# Recognition of a lysozyme-like domain by a helical minibinder

The target is a protein from Actinomycetota that contains a resuscitation-promoting factor core lysozyme-like domain.

Target sequence: MQVSAVAKGESSQITAEPPRATKAAQPVVSLKTRLEQKLKAARKHRSVILFFENHRSLLSSSEHRPVAIAARRRAERRLARVTRTIVALRRALERREARRLANAPPKVAICRVFGRRYCDQALKVAWCESHHSTAAQNGQYLGLFQMGSSERRLFGHGQKAHQQAIAAHKYFVLSGRDWSPWSCKPWYGYS

Starting minibinder sequence: MNSSISPEDFEDVAYKLRVLVKMLRSYERKASEGDTSALKHIRWLREHIEELSKGDDYSEVLSE

Computed backbone of the complex, before any changes:
């Protein structure tokens, strides 16, 4: 069994021309590609941790224990670091999308947030809830999807359509993507 | 199907349950203050918490 400590820092040496105020030096890696790379790295580190969970005798063997413990702890530290990077990349993607949609009208914001699959459903629910008004209010319920104060505290919300759509989408995902928290359903007839 | 729940899957469900329980307690308070619009949310939350928690022992999470 060869559980080698192969997680060395990979030296990437790219020989580039000296820049002369040129427009293209190195390819820019997108935030999405960086996120995918870090998710892959996280799976790799988790597989190392799982290996030791499935071979616990290595952790109790006097011959192998020091190396096994060190290897497992190194994978745990690397997983923690990569997980923090993943969180940061997801937040950066959210901020970039929020900037793109900061003043988008409600229909555009709703469809961008809910995506191609749920855009039409979300438009129908938001119409029934608020007539696509970001300012709609009924007691504690505010905005496009009439989110209550408890949901707004937990999922975030705001006065802009994009912020309201994001909050509703988080609740939609958490609740099983079936519109069960809303009285307005997309399959109801709206005339 | 062999259903060993990974620690991450357990923690994902535990997180969702904590969010739902916070919402349930908030709506229970609103109902006790006379907000009858909270009652349908309370019913939905109790049902969803019960369904989501069937896969493992979440009693410590639910008692927080």
């Amino acid at each position: 069994m060869q559980v080698s400590a192969v997680a060395k820092g990979e030296s990437s040496q790219i020989t580039a021309e000296p820049p002369r105020a040129t427009k293209a030096a190195q390819p820019v890696v997108s935030l999405k590609t960086r996120l995918e790379q870090k998710l892959k790295a996280a799976r790799k580190h988790r597989s190392v941790i799982l290996f030791f969970e499935n071979h616990r005798s290595l952790l109790s063997s006097s011959e192998h224990r020091p190396v096994a413990i060190a290897a497992r702890r190194r994978a745990e530290r690397r997983l923690a670091r990569v997980t923090r990077t993943i969180v940061a990349l997801r937040r950066a993607l959210e901020r970039r999308e929020a900037r793109r949609l900061a003043n988008a009208p409600p229909k555009v914001a709703i469809c961008r947030v809910f995506g191609r699959r749920y855009c039409d459903q979300a438009l129908k629910v938001a119409w029934c809830e608020s007539h696509h008004s970001t300012a709609a209010q009924n007691g504690q319920y505010l905005g496009l999807f009439q989110m209550g104060s408890s949901e707004r505290r937990l999922f975030g919300h705001g006065q802009k359509a994009h912020q309201q759509a994001i909050a509703a989408h988080k609740y939609f995902v958490l609740s099983g993507r079936d519109w069960s928290p809303w009285s307005c359903k997309p399959w109801y007839g709206y005339s | 199907m062999n259903s060993s729940i990974s620690p991450e899957d357990f923690e994902d469900v535990a997180y969702k349950l904590r969010v739902l329980v916070k919402m349930l307690r908030s709506y229970e308070r609103k109902a006790s203050e006379g907000d009858t619009s909270a009652l349908k949310h309370i019913r939905w939350l109790r049902e969803h918490i019960e369904e989501l928690s069937k896969g493992d022992d979440y009693s410590e999470v639910l008692s927080e």

The site combines helices and loops. The target's helices present the nonpolar Leu154, Phe155 and Leu174, along with Tyr171, Ser175 and the acidic Glu129 and Glu151. Its loops contribute Gln140, Tyr141 and Gln146, and a stretch containing Asp178, Ser180 and Pro181. The binder has 64 residues, so every higher residue number belongs to the target.

All structures and effects described here are computed with a structural model and, though plausible, have not been verified by measurement. Each mutant is made from, and compared with, the working design, meaning the best sequence up to that point.

## The helical face and the loop around Tyr141

The first mutant combines Met23→Leu in the binder's first helix with Ser37→Arg and Glu47→Lys in its second. The starting design cannot be placed reliably on the target, so the old residues have no assignable contacts. The predicted effect of these substitutions on binding is positive, and the mutant becomes the working design.

Leu23 rests against Ser150, Glu151, Leu154 and Tyr171. Arg37 lies against Tyr141 and hydrogen-bonds to the backbone of Asn138, while Lys47 finds no lasting partner. A branched hydrophobe and a long polar side chain plausibly provide separate anchors, although their contributions cannot be separated.

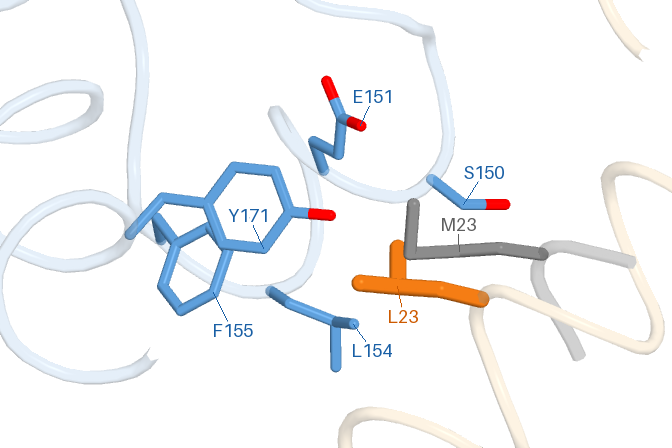
Met23→Leu, with the old side chain in gray, the new in orange, and target residues Ser150, Glu151, Leu154, Phe155 and Tyr171 in blue. Here and below, any dashes link polar atoms that lie close in one sampled model; the text follows the consensus of the predictions, so the two can differ.

## Positions facing Glu151 and Pro181

The next mutant carries Asn2→Ser, Tyr27→Leu and Trp44→Tyr. Asn2 has no steady contact. Tyr27 touches Tyr141 and Glu151, hydrogen-bonding to the latter, and Trp44 covers Tyr171, Ser175, Ser180 and Pro181, with a hydrogen bond to Ser180. Our model suggests that the combination greatly hinders recognition of the target. No dependable binding geometry remains, perhaps because two aromatic contacts are altered at once.

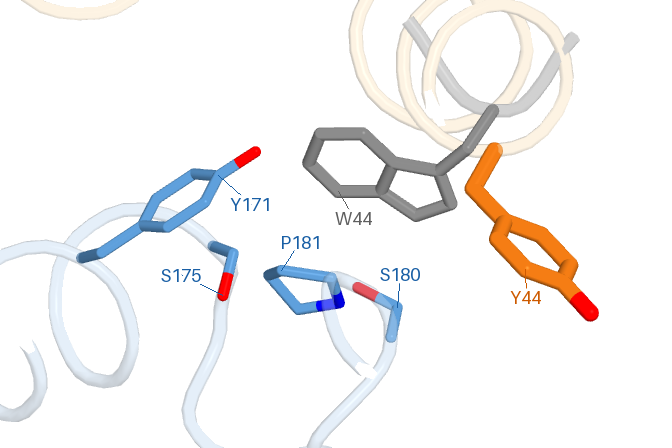
Trp44→Tyr beside target residues Tyr171, Ser175, Ser180 and Pro181.

Trp44→Val alters the same contact, together with Lys30→Thr and Asp35→Ile. Lys30 grazes Gln140 and Ser149, and Asp35, in the loop between the binder's helices, hydrogen-bonds to Gln140. Following these substitutions, the complex is predicted to be far less stable, with no settled arrangement. Valine cannot cover the area of an indole, and isoleucine lacks aspartate's hydrogen-bonding side chain. Either loss could matter.

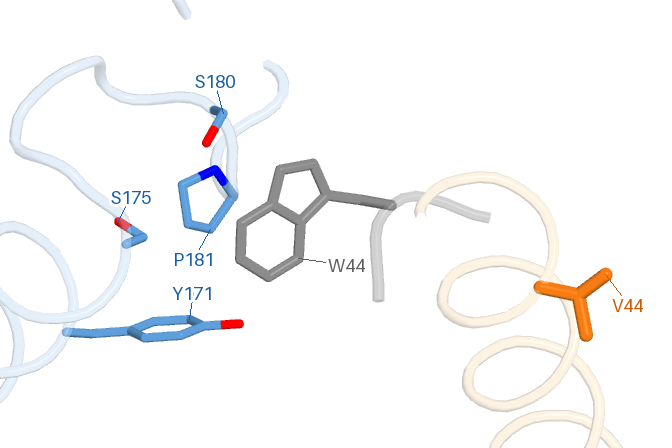
Trp44→Val, overlaid on the earlier pose, with target residues Tyr171, Ser175, Ser180 and Pro181.

Glu8→Val, Tyr15→Phe and Leu23→Ala all fall in the first helix. Glu8 has no regular partner, Tyr15 brushes Leu174, and Leu23 occupies the patch around Leu154. Relative to the working design, this mutant sharply reduces predicted binding. The model cannot position it with confidence, and the shrinking of Leu23 to a methyl side chain is the likeliest cause.

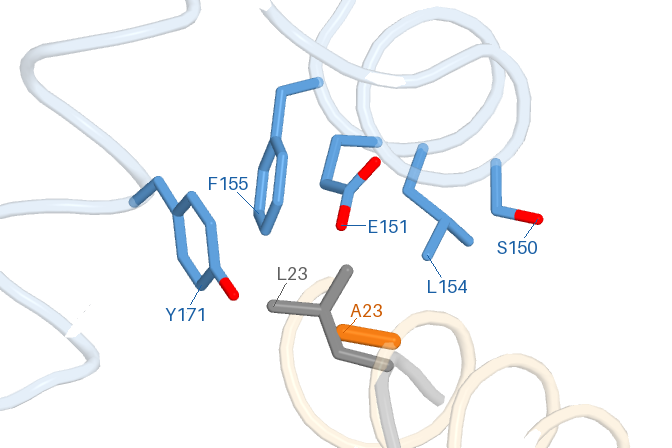
Leu23→Ala among target residues Glu151, Leu154, Phe155 and Tyr171.

Tyr27→Asn and Trp44→Phe reduce the side chains lying against Tyr141 and Pro181, respectively. With this pair, the modelled association seems to deteriorate severely, leaving no clear binding mode. In this sequence, the remaining contacts may be unable to make up for the lost aromatic surface.

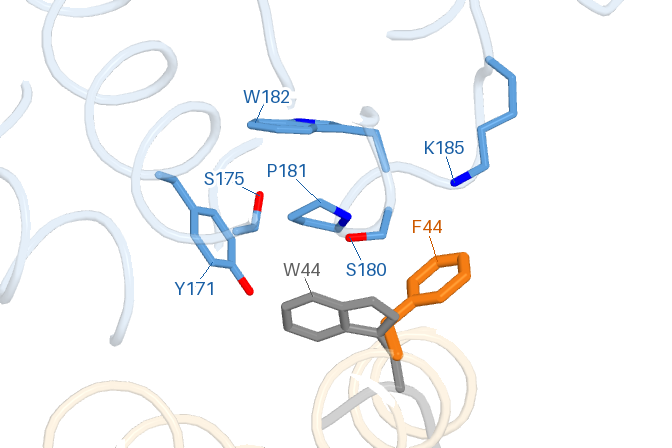
Trp44→Phe near target residues Tyr171, Ser175, Ser180, Pro181 and Trp182.

Tyr27→Asn next appears with His41→Ile and His48→Arg, both in the second helix. His41, like Tyr27, leans on Tyr141, while His48 only just reaches Ser175. The computed effect on binding is positive, and all three substitutions are carried forward.

Asn27 preserves the hydrogen bond to Glu151, Ile41 lightly touches Tyr141, Glu151, Tyr171 and Pro181, and Arg48 hydrogen-bonds to the backbone of Leu174. Elsewhere, Lys30 gains hydrogen bonds to Gln140 and Ser149, and Asp35 to Tyr141, although Leu23 loses contact with Tyr171. The benefit may come from this wider polar network.

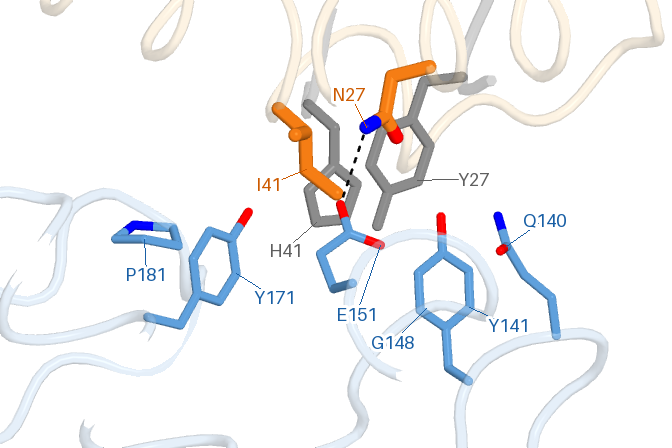
Tyr27→Asn and His41→Ile with target residues Gln140, Tyr141, Glu151, Tyr171 and Pro181.

On this background, Trp44→Phe is paired with Tyr15→Lys. Trp44 still covers Tyr171, Ser175, Ser180 and Pro181, whereas Tyr15 now has no persistent contact. Our model suggests that the pair enhances recognition, and both enter the working design.

Phe44 lies against Ser175, Ser180 and Pro181, and Lys15 has no steady partner. These contacts do not explain the gain. Asn27 and Phe44, unfavorable together earlier, are now accommodated, which suggests that their value depends on neighbors such as Ile41 and Arg48.

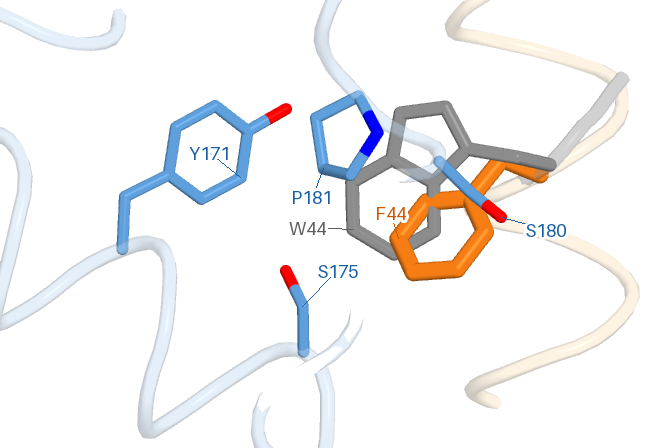
Trp44→Phe against target residues Tyr171, Ser175, Ser180 and Pro181.

## The surface around Leu174

Val19→Met changes a single first-helix residue that touches Phe155 and Leu174. Following this substitution, the modelled complex is about equally stable, so valine stays. Met19 keeps Leu174 but exchanges Phe155 for Leu154, while the binder's Lys22 loses its own contact with Leu154. The longer side chain appears to redistribute the packing without adding to it.

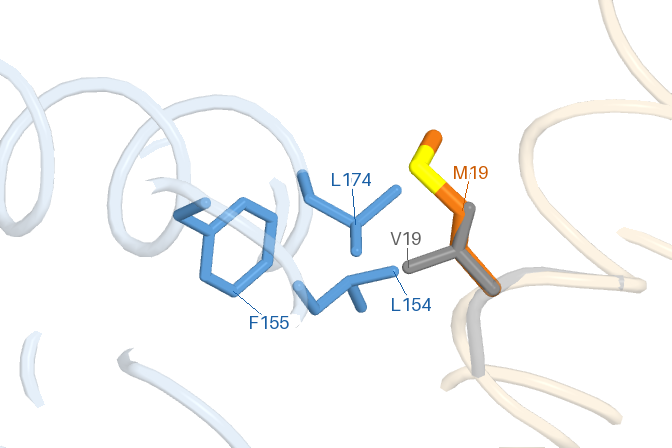
Val19→Met with target residues Leu154, Phe155 and Leu174.

Another mutant joins Lys16→Met, Ala38→Leu and Arg48→Tyr. Lys16 lies along Leu174, Ala38 skims Tyr141, and Arg48 touches Ser175 besides bonding to the Leu174 backbone. What this mutant does to predicted binding is reduce it greatly, leaving no reliable placement. Tyrosine may fail to reproduce arginine's backbone bond, and leucine may crowd Tyr141.

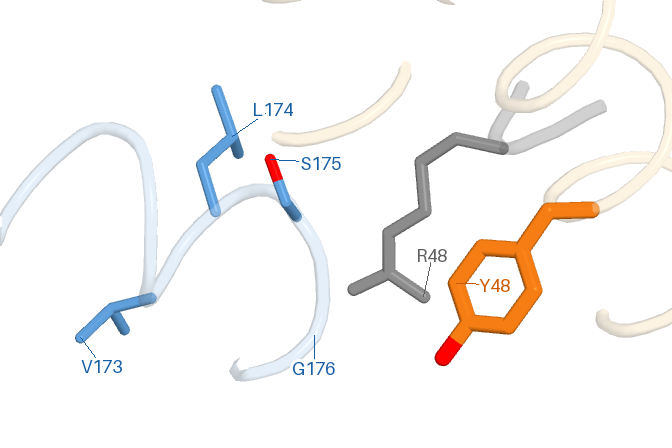
Arg48→Tyr, overlaid on the earlier pose, with target residues Val173, Leu174, Ser175 and Gly176.

Leu20→Ile, Leu23→Met and Arg37→Gln involve both helices. Leu20 meets Leu174, and Leu23 now sits among Glu151, Leu154, Phe155 and Tyr171. Arg37, still against Tyr141, now forms a salt bridge with Glu129 and a hydrogen bond to the Gln146 backbone. With these substitutions, the computed association seems to weaken drastically, and its geometry becomes uncertain. Glutamine cannot supply the salt bridge, and the reshaped hydrophobes may also fit less well.

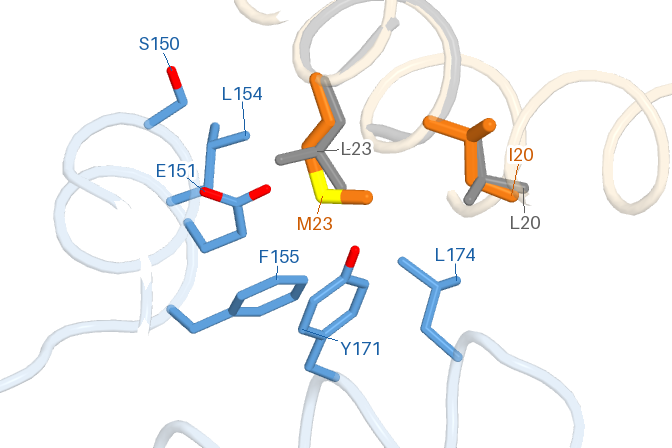
Leu23→Met and Leu20→Ile, overlaid on the earlier pose, with target residues Leu154, Phe155, Tyr171 and Leu174.

Lys16→Arg and Arg37→Ser replace the lysine beside Leu174 and the arginine paired with Glu129. Their predicted effect on binding is strongly negative, and no well-defined complex emerges. Because position 16 keeps its charge and a long side chain, suspicion falls mainly on serine, which has neither the reach nor the charge of Arg37.

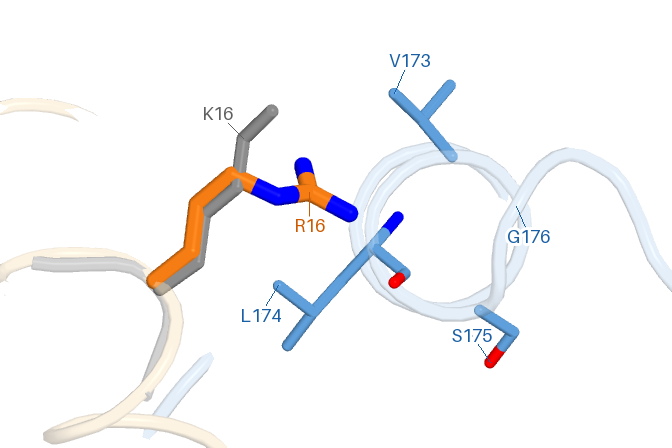
Lys16→Arg, overlaid on the earlier pose, with target residues Val173, Leu174 and Ser175.

Lys16→Ile changes the same Leu174 contact, this time with Asp35→Phe. Asp35 hydrogen-bonds to Gln140 and Tyr141 and also rests against the latter. Our model suggests that this pair severely hinders recognition, and it gives no trustworthy orientation. A phenyl ring cannot replace the carboxylate's hydrogen bonds, though a β-branched residue at position 16 may share the blame.

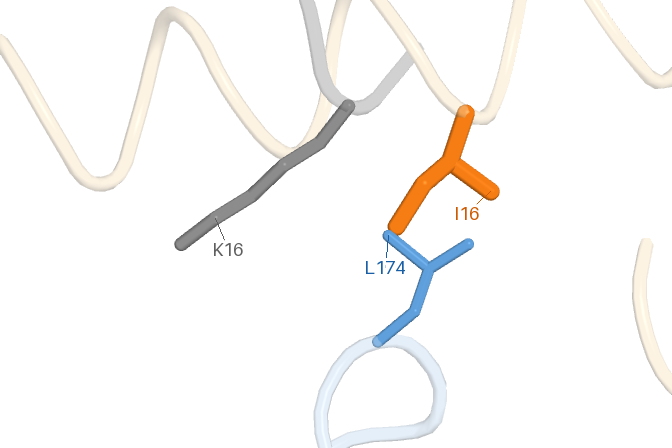
Lys16→Ile, overlaid on the earlier pose, beside target residue Leu174.

## The patch formed by Leu154, Phe155 and Tyr171

Leu23→Asn alone puts an amide in place of the hydrocarbon that contacts Glu151, Leu154, Phe155 and Tyr171. Following this substitution, the complex is expected to be much less stable. The binder loses its defined position, and here the loss can be assigned to one residue. Asparagine is close to leucine in shape, so the patch probably requires nonpolar character: burying an amide sacrifices its hydrogen bonds to water.

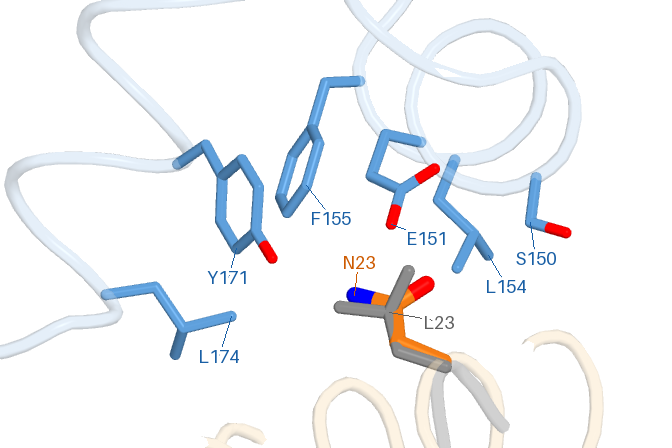
Leu23→Asn, overlaid on the earlier pose, with target residues Glu151, Leu154, Phe155 and Tyr171.

Leu23→Lys brings a charge to this patch, accompanied by Ser26→Thr and Asn27→Arg. Ser26 has a glancing contact with Ser150, and Asn27 hydrogen-bonds to Glu151. Compared with the working design, the mutant reduces modelled binding by a wide margin. No convincing arrangement is found, suggesting that any attraction to Glu151 fails to repay the loss of leucine's packing.

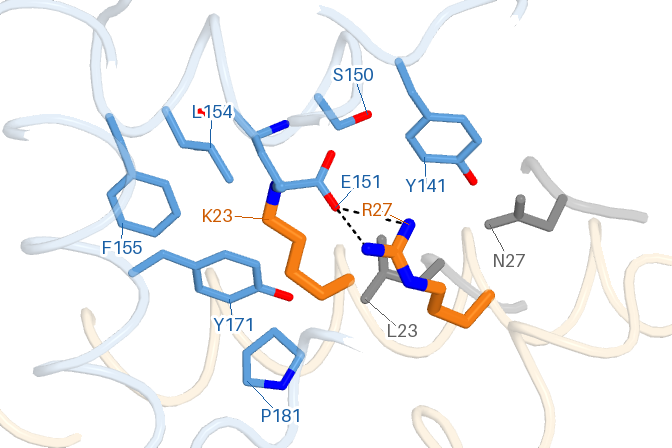
Leu23→Lys and Asn27→Arg with target residues Tyr141, Glu151, Leu154, Phe155 and Tyr171.

Leu23→Lys is then combined with Ile41→Thr, which changes a residue in light contact with Tyr171 and Pro181. With these two, the predicted association seems to deteriorate greatly, and the binder's placement is unresolved. Both substitutions make nonpolar positions more polar, and the result is consistent with a need for a hydrophobe at position 23.

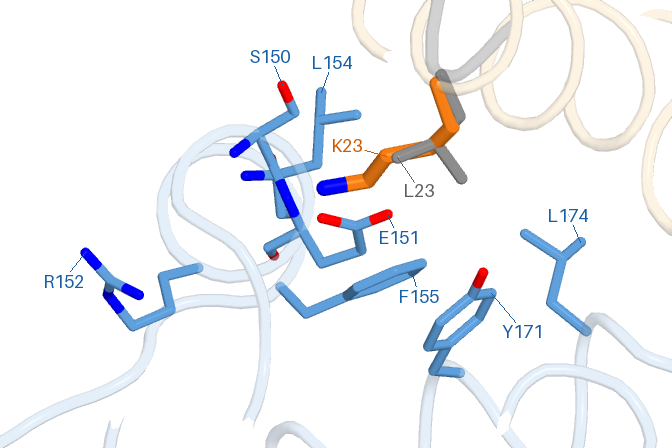
Leu23→Lys, overlaid on the earlier pose, with target residues Glu151, Leu154, Phe155 and Tyr171.

## The second helix and the approach to Gln140

Phe44→Tyr and Arg48→Ile affect residues one helical turn apart. Phe44 contacts Ser175, Ser180 and Pro181, while Arg48 engages Ser175 and the Leu174 backbone. The computed effect on binding is strongly negative.

The binder still docks, and Ile41 gains contact with Tyr141. However, Tyr44 retains only Ser180 and Pro181, and Ile48 touches Ser175 without making the backbone hydrogen bond. That missing bond, the added hydroxyl, or both may be responsible.

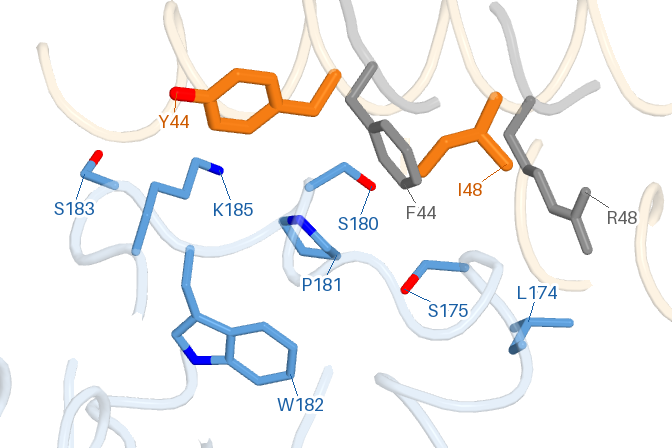
Phe44→Tyr and Arg48→Ile with target residues Leu174, Ser175, Ser180 and Pro181.

Arg37→Ser, Ile41→Arg and Arg48→His replace the arginines that reach Glu129 and Leu174, and introduce one where isoleucine brushes Tyr171 and Pro181. Our model suggests that this greatly hinders recognition, with no credible docking left. An arginine midway along the helix apparently cannot stand in for those with specific partners, and it may be disruptive itself.

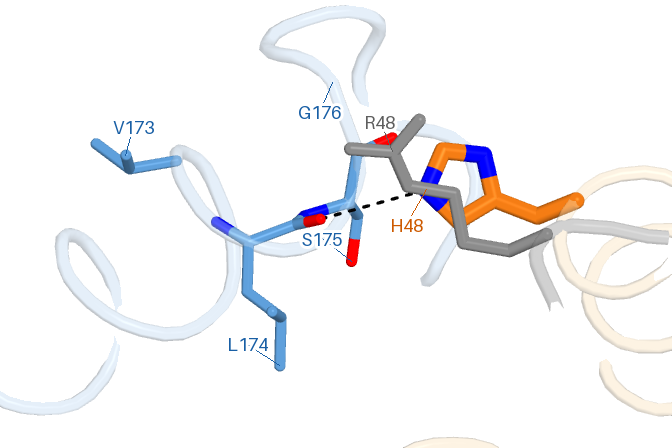
Arg48→His beside target residues Val173, Leu174, Ser175 and Gly176.

Lys30→Ala shortens a first-helix side chain that lies against Gln140 and hydrogen-bonds to it. Following this single substitution, the complex is predicted to be more stable, and alanine is kept.

Ala30 scarcely reaches Gln140, and Asn27 loses its hydrogen bond to Glu151, so the contacts do not account for the improvement. Alanine may stabilize the helix or avoid the cost of immobilizing a flexible lysine.

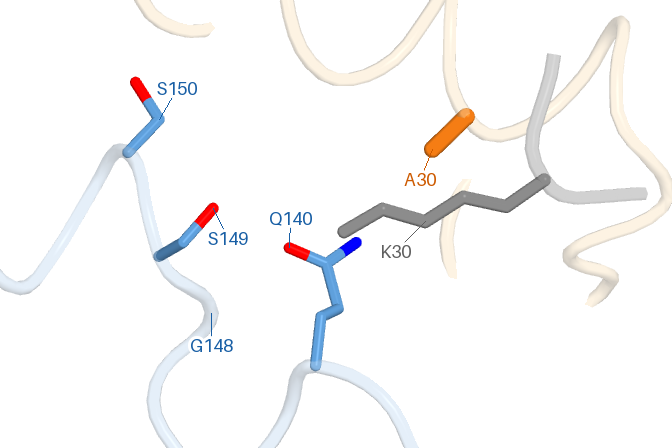
Lys30→Ala near target residues Gln140, Gly148, Ser149 and Ser150.

## The interface as a whole

The Lys30→Ala mutant is the best design overall, and its predicted binding is far better than that of the start. It carries Tyr15→Lys, Met23→Leu, Tyr27→Asn, Lys30→Ala, Ser37→Arg, His41→Ile, Trp44→Phe, Glu47→Lys and His48→Arg.

Final sequence: MNSSISPEDFEDVAKKLRVLVKLLRSNERAASEGDTRALKIIRFLRKRIEELSKGDDYSEVLSE

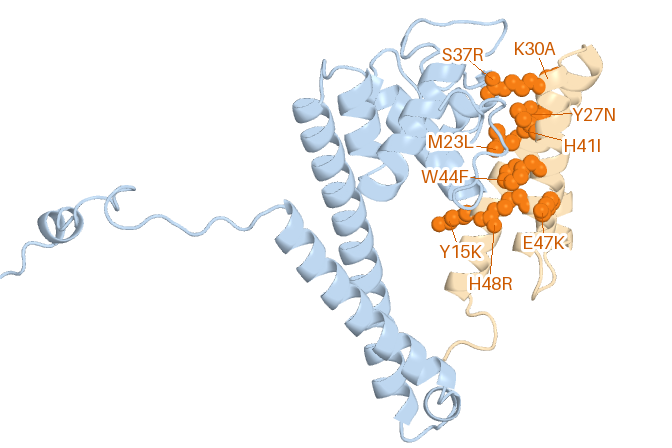
The final complex, with the target in pale blue, the binder in pale orange, and side chains that differ from the start as orange spheres.

On the binder's first helix, the predictions favor a nonpolar face centered on Leu23, which meets Leu154, Phe155 and Tyr171. Val19 and Leu20 extend it to Leu174, flanked by Lys16 and Lys22. At position 30, alanine is preferred to lysine despite the loss of hydrogen bonds.

Beyond this face, they favor polar groups with definite partners: Asp35 for Gln140 and Tyr141, Arg37 for Glu129 and the Gln146 backbone, and Arg48 for the Leu174 backbone. Between the arginines, Ile41 and the ring of Phe44 cover Pro181, although the best aromatic at position 44 appears to depend on its neighbors.

The clearest change to avoid is a polar residue at position 23. The predictions also disfavor shrinking that leucine, making position 35 hydrophobic, or replacing Arg37 or Arg48, though these cautions rest on mutants with several substitutions.